# A helical minibinder against an SCP2 domain

The starting design is a 64-residue minibinder with two helices, set against an SCP2 domain-containing protein from Euteleostomi.

Target: MRRSAAGHRRSDSLGAGRDDAVRSQTGGLQSDLVFAEIGRRIRDAGQELVKKVNAVFGWEISRDGRTVREWTMDLKTGGGSLRSGASKADVIFTVSDEDFMEVVKGKLNPQKAFFSGKLKVRGNIMLSQKLEAVLKDYAKL

Starting binder: SNKEKKKQLLLVIGVMYLVILLVKLFRIEREEKKGGKKARKKIKKILKEFEKDYEEAKKEVKQQ

The two are predicted to dock like this:
Amino acid sequence: MRRSAAGHRRSDSLGAGRDDAVRSQTGGLQSDLVFAEIGRRIRDAGQELVKKVNAVFGWEISRDGRTVREWTMDLKTGGGSLRSGASKADVIFTVSDEDFMEVVKGKLNPQKAFFSGKLKVRGNIMLSQKLEAVLKDYAKL
Amino acid sequence: SNKEKKKQLLLVIGVMYLVILLVKLFRIEREEKKGGKKARKKIKKILKEFEKDYEEAKKEVKQQ
Repeated sequence: MRRSAAGHRRSDSLGAGRDDAVRSQTGGLQSDLVFAEIGRRIRDAGQELVKKVNAVFGWEISRDGRTVREWTMDLKTGGGSLRSGASKADVIFTVSDEDFMEVVKGKLNPQKAFFSGKLKVRGNIMLSQKLEAVLKDYAKL
Repeated sequence: SNKEKKKQLLLVIGVMYLVILLVKLFRIEREEKKGGKKARKKIKKILKEFEKDYEEAKKEVKQQ
């Protein structure tokens, strides 16, 4: 009987120091919360986003120069999705967890992040025109 | 090349401001009582900054 296995997920495990150590080693990136929010927004408005954007964006989030998270922001198929892991993408961004958060918080300008090498991009760069059109449509609201 | 760098920059600006909108708009919509007015103000500010950055980047491309 595996009765004690259920206990490891109770509030005791939330307060245990061992859980804190595991969380700091394997997860708990600040950007994880941002990608969760992106996923929620796609669930709410993904069909419109898919029609307007029609592209797949990959994200490689790094720490200490090593990729520790991969995300796929699919705004091309179905009603869109945000998934953990790498998949085929039209454009891939590479950025550290810290720098990504600085951009999202408005403390680091995207242009400065790009020219300083903090934010890198590869893939179909012709999509820039489509993104301009999408954002200008939002400006009309 | 310089042309590729400029297109990469324009793409970075576009996608990162899209991300910022998705993140900020979702948080604002969770505040039911203020969602329409406060959300619009923050969206307008974000899009004004997008337009400034994007037009500056386009200007650098034209001069090349």

The first helix makes most of the contact, laying Val12, Val15, Met16 and Val19 on a hydrophobic target surface that includes Phe57, Trp59, Phe93 and Phe114. The second helix lies by the target's Glu132 and Leu135.

All structures here are models, and binding effects are computed from them, not measured. Each mutant is compared with the reference, the best design so far, and all substitutions are in the binder.

## The second helix and the flanks of the first

What does p.Phe50Trp do to a second-helix residue that rests on the target's Leu135? The mutant is expected to be a stronger binder and becomes the reference. Trp50 meets target Val103 and Pro110, while binder Tyr17 moves from Pro110 to Leu135. The larger ring probably fits the nonpolar patch around Pro110 better.

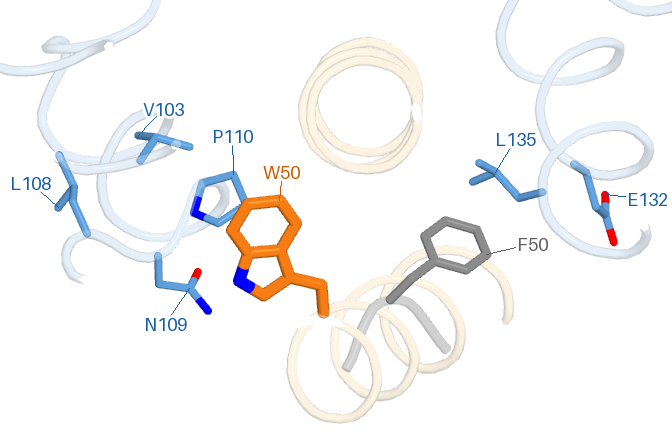
The p.Phe50Trp site near Val103, Pro110 and Leu135, with the old side chain gray, the new one orange and target residues blue. The close-ups each come from a single predicted structure, whose polar contacts are dashed; some don't hold up in repeat predictions, and the text doesn't count them.

How does p.Ile20Val, which shortens a side chain lying against target Val104, compare? Predicted binding is about the same, and the reference stays. Val20 only grazes Val104, suggesting that this contact contributes little.

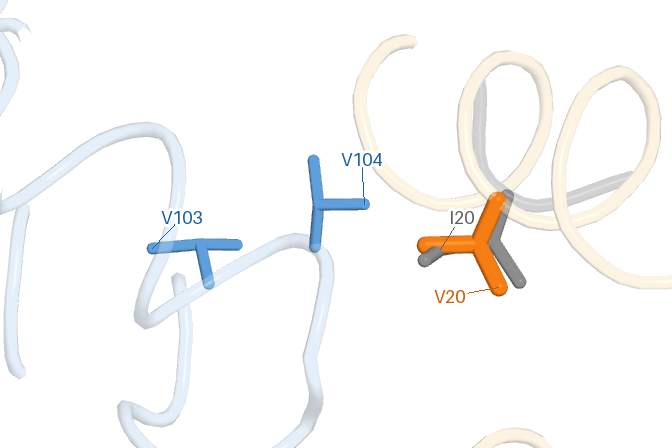
The p.Ile20Val site beside target Val103 and Val104.

What follows from p.Lys5Arg with p.Ile13Tyr, where Lys5 lies on target Phe114 and Ile13 hardly reaches Pro110 and Gln111? The pair is predicted to destabilize the complex greatly and is dropped. Arg5 keeps Phe114 and Tyr13 settles on Pro110 and Gln111, while binder Tyr17 and Ile20 lose their hold on target Leu135 and Val104. These shifts do not clearly explain so large a loss.

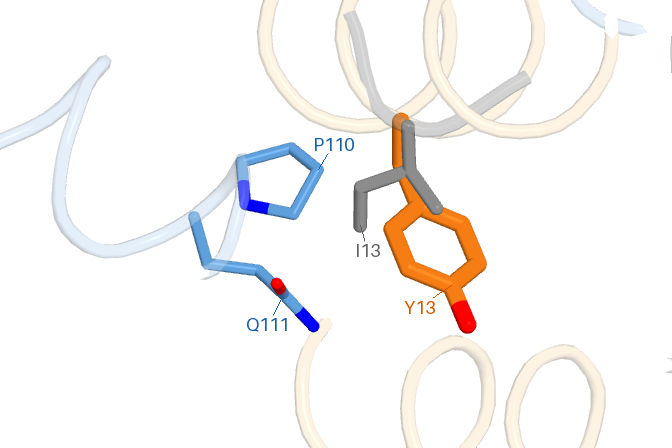
The p.Ile13Tyr site with target Pro110 and Gln111.

And if p.Ile13Tyr comes with p.Tyr17Met, p.Leu25Glu and p.Glu51Phe? In the reference, Tyr17 touches target Leu135 and Ala139, Glu51 brushes Ala139, and Leu25 has no steady partner. A stronger binder is expected, and all four substitutions carry forward. Tyr13 now hydrogen-bonds to target Asn109, Met17 keeps Leu135, Phe51 lies against Lys136, and Glu25 skims Arg41. Added packing and a flexible methionine may help, but no single substitution can take the credit.

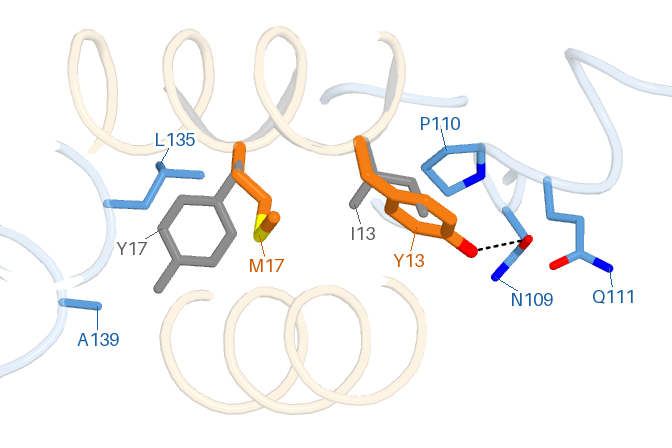
The p.Ile13Tyr and p.Tyr17Met sites with target Asn109, Pro110, Gln111, Leu135 and Ala139.

## The hydrophobic face of the first helix

How do p.Leu11Phe, p.Val12Leu, p.Ile20Glu and p.Leu22Trp fare together? Leu11 contacts target Val91, Ile125 and Leu127; Val12 contacts Phe114, Leu119 and Val121; Ile20 grazes Val103 and Val104; and Leu22 meets Ile38 and Arg41. This mutant is expected to be a far weaker binder and is set aside. It cannot be placed reliably on the target, perhaps because it adds both bulk and charge to a closely fitted face.

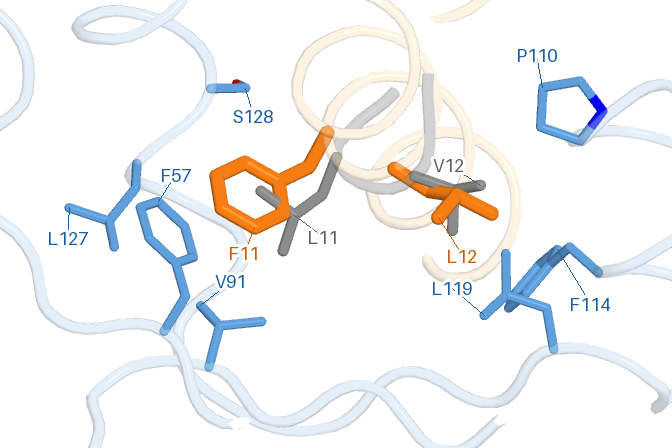
The p.Leu11Phe and p.Val12Leu sites among target Val91, Phe114, Leu119 and Leu127.

What about p.Met16Lys with p.Phe26Leu, given that Met16 nestles among target Trp59, Phe100 and Val103 and Phe26 leans on Glu37? Severe destabilization of the complex is predicted, so the reference holds. No dependable binding arrangement emerges. Burying lysine's charge among nonpolar residues is a likely cost, though the two substitutions are not separated.

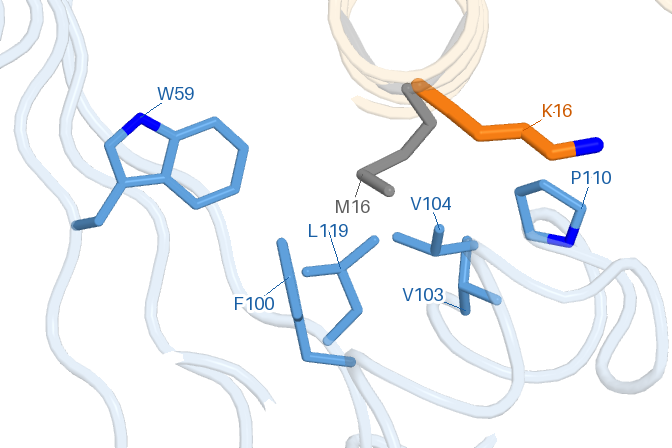
The p.Met16Lys site with target Trp59, Phe100 and Val103.

What comes of combining p.Leu9Met, p.Val12Lys, p.Phe26Tyr and p.Phe51Ser? Leu9 touches target Gln111 and Phe114, Val12 sits by Phe114, Leu119 and Val121, Phe26 meets Glu37, and Phe51 meets Lys136. The result is expected to be a much weaker binder and is discarded. Its position on the target is uncertain. A charge in Val12's hydrophobic site is a plausible cause, as is losing the Phe51 ring.

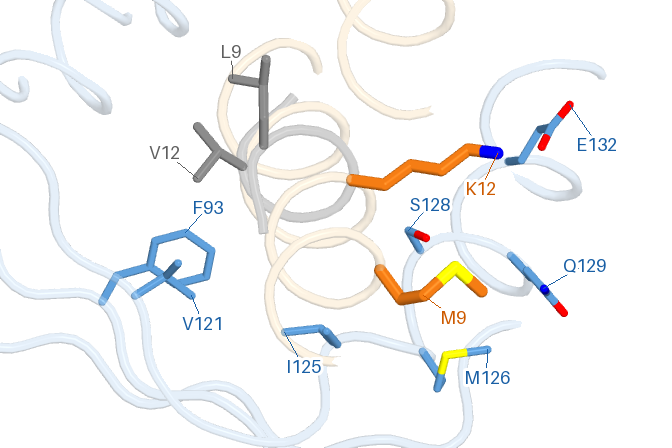
The p.Val12Lys and p.Leu9Met sites, laid onto the earlier design's pose, with target Phe93, Val121, Ile125 and Ser128.

What happens with p.Leu11His and p.Met17Phe, replacing residues that touch target Val91, Ile125 and Leu127, and Leu135, respectively? They are predicted to destabilize the complex sharply, and neither is kept. His11 leaves Val91 and Leu127 for Asn124 and hydrogen-bonds to the Ile125 backbone, while Phe17 stays on Leu135. Binder Met16 loses target Phe100, so the rings may disturb how the helix sits.

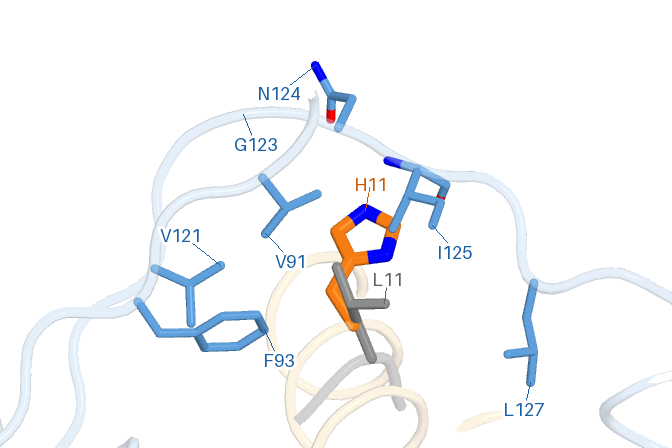
The p.Leu11His site with target Val91, Asn124, Ile125 and Leu127.

Where does p.Val15His with p.Tyr54Asp lead? Val15 faces target Phe57, Trp59 and Phe93, while Tyr54 hydrogen-bonds to Glu132 and the Ser128 backbone. A far weaker binder is expected, leaving the reference in place. The model finds no trustworthy placement. Histidine brings polarity to an aromatic site, and aspartate could both forfeit the tyrosine's bonds and repel Glu132.

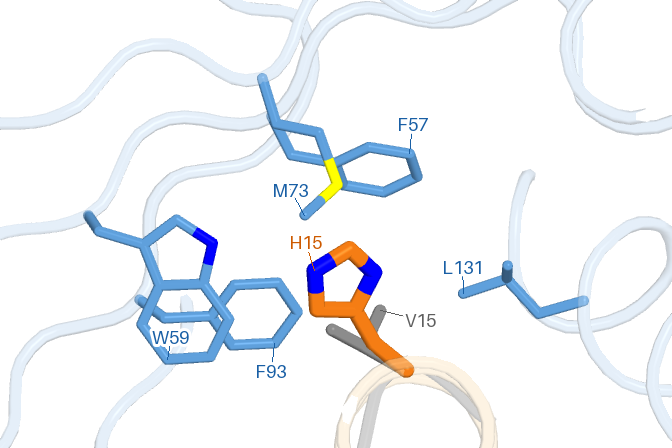
The p.Val15His site with target Phe57, Trp59 and Phe93.

## The ends and middle of the first helix

What is the effect of p.Lys7Ser and p.Gln8Asn? Both original residues touch target Ile125, and Gln8 also lies on Phe114 and Val121, hydrogen-bonding to the latter's backbone. The predicted stability of the complex hardly changes, and the reference remains. Ser7 keeps Ile125, and Asn8 keeps Phe114 and Val121 without the hydrogen bond, which therefore seems dispensable.

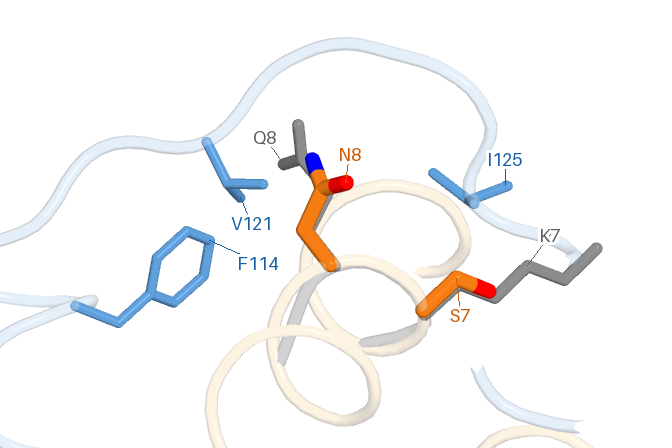
The p.Gln8Asn and p.Lys7Ser sites with target Phe114, Val121 and Ile125.

How does the binder respond to p.Lys7Val, p.Tyr13Trp, p.Phe26Arg and p.Lys44Val? Their predecessors touch, in order, target Ile125, the Asn109–Gln111 stretch, Glu37 and Leu141. The mutant is expected to be a weaker binder and is not retained. Val7 keeps its contact, Trp13 packs without the Asn109 hydrogen bond, and Val44 loses Leu141. Arg26 forms a salt bridge with Glu37 but approaches Arg40, whose like charge may offset the gain. Binder Tyr54 also loses its bond to the target's Ser128 backbone.

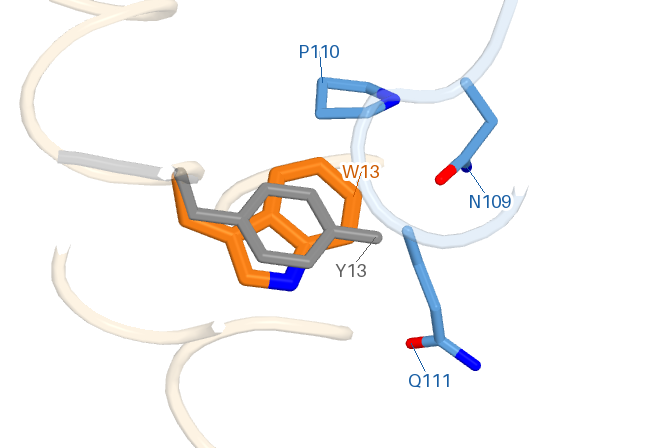
The p.Tyr13Trp site with target Asn109, Pro110 and Gln111.

What do p.Gln8Glu, p.Leu22Ile, p.Glu25Ile and p.Glu29Pro do as a set? Gln8 bonds to the target's Val121 backbone, Leu22 touches Ile38 and Arg41, Glu25 skims Arg41, and Glu29 has no lasting contact. They are predicted to destabilize the complex and are left behind. Glu8 loses the bond, Ile22 adds target Leu49, and neither Ile25 nor Pro29 engages steadily. Proline may distort the helix, which would fit nearby binder Phe26 losing target Glu37.

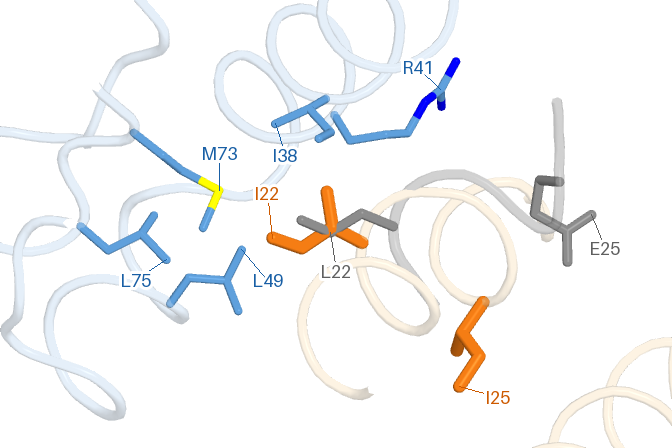
The p.Leu22Ile and p.Glu25Ile sites with target Ile38, Arg41 and Leu49.

What does p.Val15His do alone, at the site against target Phe57, Trp59 and Phe93? Binding is expected to be about as strong as before, so the reference stands. His15 keeps those neighbours, reaches Met73 and hydrogen-bonds to Trp59, perhaps compensating for its polarity. The earlier large loss thus points to p.Tyr54Asp, alone or in combination.

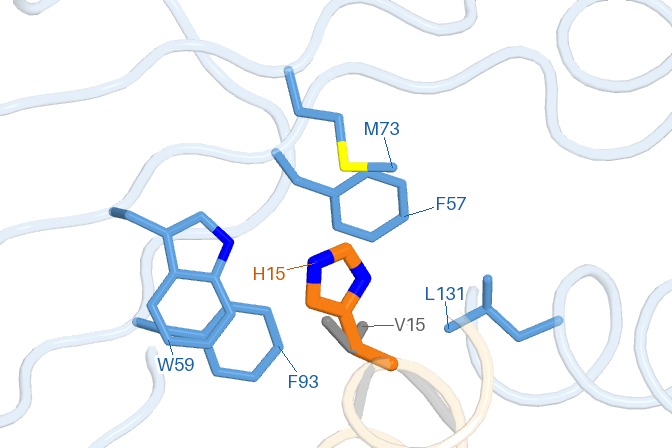
The p.Val15His site with target Phe57, Trp59, Met73 and Phe93.

And p.Gln8Glu with p.Tyr13Ile, replacing residues that hydrogen-bond to the target's Val121 backbone and Asn109? The complex is predicted to be about equally stable, and the pair is not adopted. Both bonds disappear, and Ile13 scarcely reaches Pro110 and Gln111. Neither bond looks essential, which suggests that Tyr13 alone does not account for the earlier four-substitution gain.

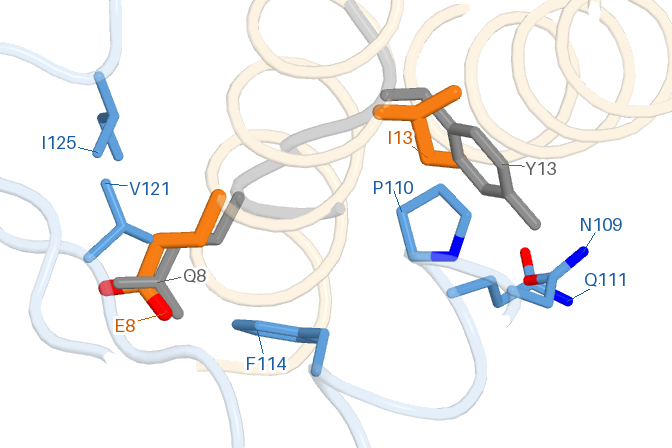
The p.Gln8Glu and p.Tyr13Ile sites with target Asn109, Pro110, Gln111, Phe114 and Val121.

## The target's loops and the rim near Pro110

What results from p.Leu11Glu and p.Arg27Met, where Leu11 lies on target Val91, Ile125 and Leu127 and Arg27 hydrogen-bonds to the Val104 backbone? The pair is predicted to stabilize the complex, and this mutant becomes the reference. Glu11 hydrogen-bonds to the backbone of Leu127 and Ser128 and to the Ser128 side chain, while Met27 rests on Val104. A carboxylate suits exposed backbone amides at the start of a helix, which may be what Glu11 finds here, though Met27 could share the credit.

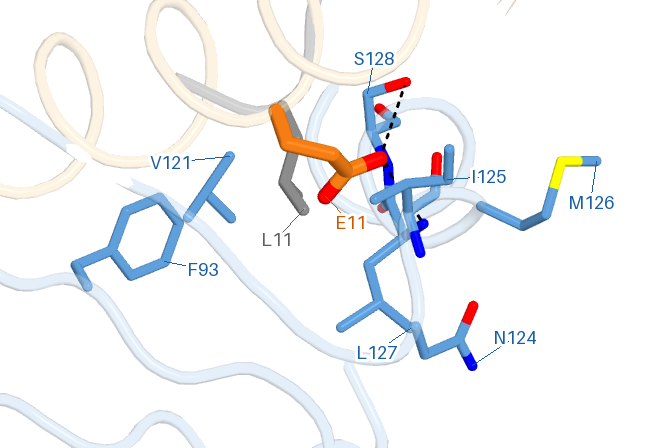
The p.Leu11Glu site with target Ile125, Met126, Leu127 and Ser128.

How does p.Lys5Arg behave by itself, with Lys5 lying on target Phe114 and Phe115? Little change in binding is expected, and the reference keeps lysine. Arg5 touches only Phe114. Either long, basic side chain seems acceptable in this background, leaving the earlier loss alongside p.Ile13Tyr unexplained.

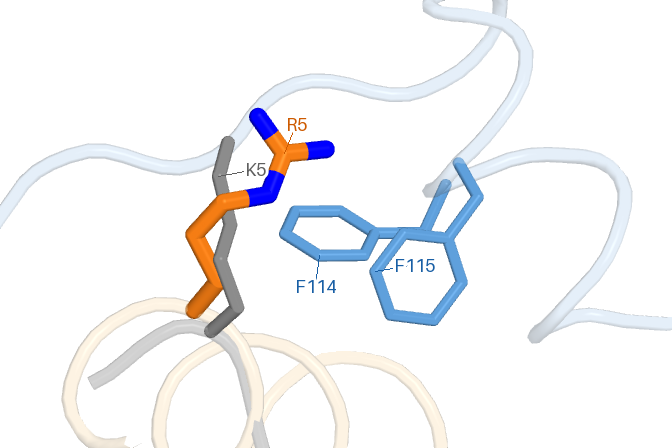
The p.Lys5Arg site with target Phe114 and Phe115.

What does p.Trp50Leu change, given that Trp50 covers target Val103, Gly106 and Pro110? It is predicted neither to stabilize nor to destabilize the complex appreciably, and tryptophan stays. Leu50 retains only Pro110. Since phenylalanine lay on Leu135 instead, reaching Pro110 may matter more than ring size, although the surrounding binder has changed since then.

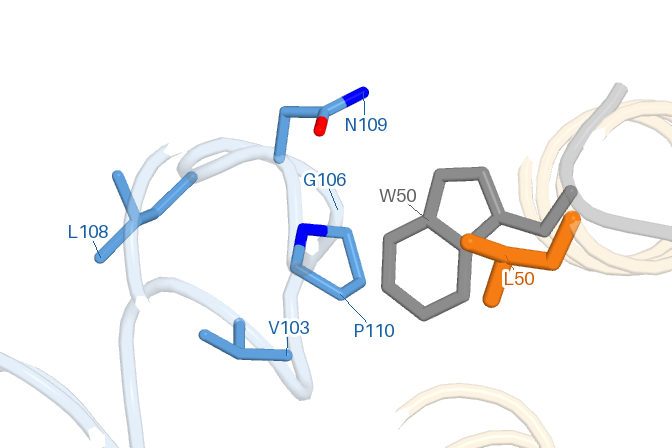
The p.Trp50Leu site with target Val103, Gly106 and Pro110.

## The whole interface

The best design carries p.Leu11Glu, p.Ile13Tyr, p.Tyr17Met, p.Leu25Glu, p.Arg27Met, p.Phe50Trp and p.Glu51Phe. It is expected to be a far stronger binder than the starting design, and its interface is modelled with confidence.

Final binder: SNKEKKKQLLEVYGVMMLVILLVKEFMIEREEKKGGKKARKKIKKILKEWFKDYEEAKKEVKQQ

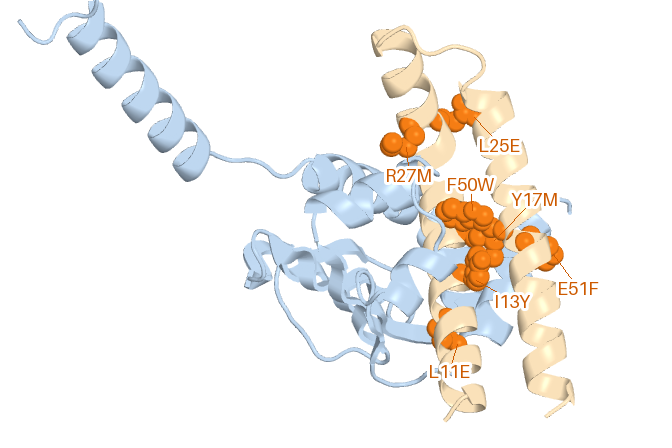
The final complex, with the target pale blue, the binder pale orange and side chains that differ from the start as orange spheres.

The predictions favor a nonpolar core, with binder Val12 against target Phe114, Leu119 and Val121, and Met16 against Trp59, Phe100 and Val103. Binder position 15 accepts valine or a hydrogen-bonding histidine, and position 50 suits tryptophan or leucine reaching target Pro110. Met17 and Phe51 cover target Leu135 and Lys136. For polar anchors, the models favor binder Glu11 at target Leu127 and Ser128, and Tyr54 at Ser128 and Glu132. Binder positions 5, 7, 8 and 20 tolerate modest changes.

The predictions argue against lysine at binder positions 12 or 16, rings at 11, proline at 29 and aspartate at 54, though each warning comes from a mutant carrying other substitutions too.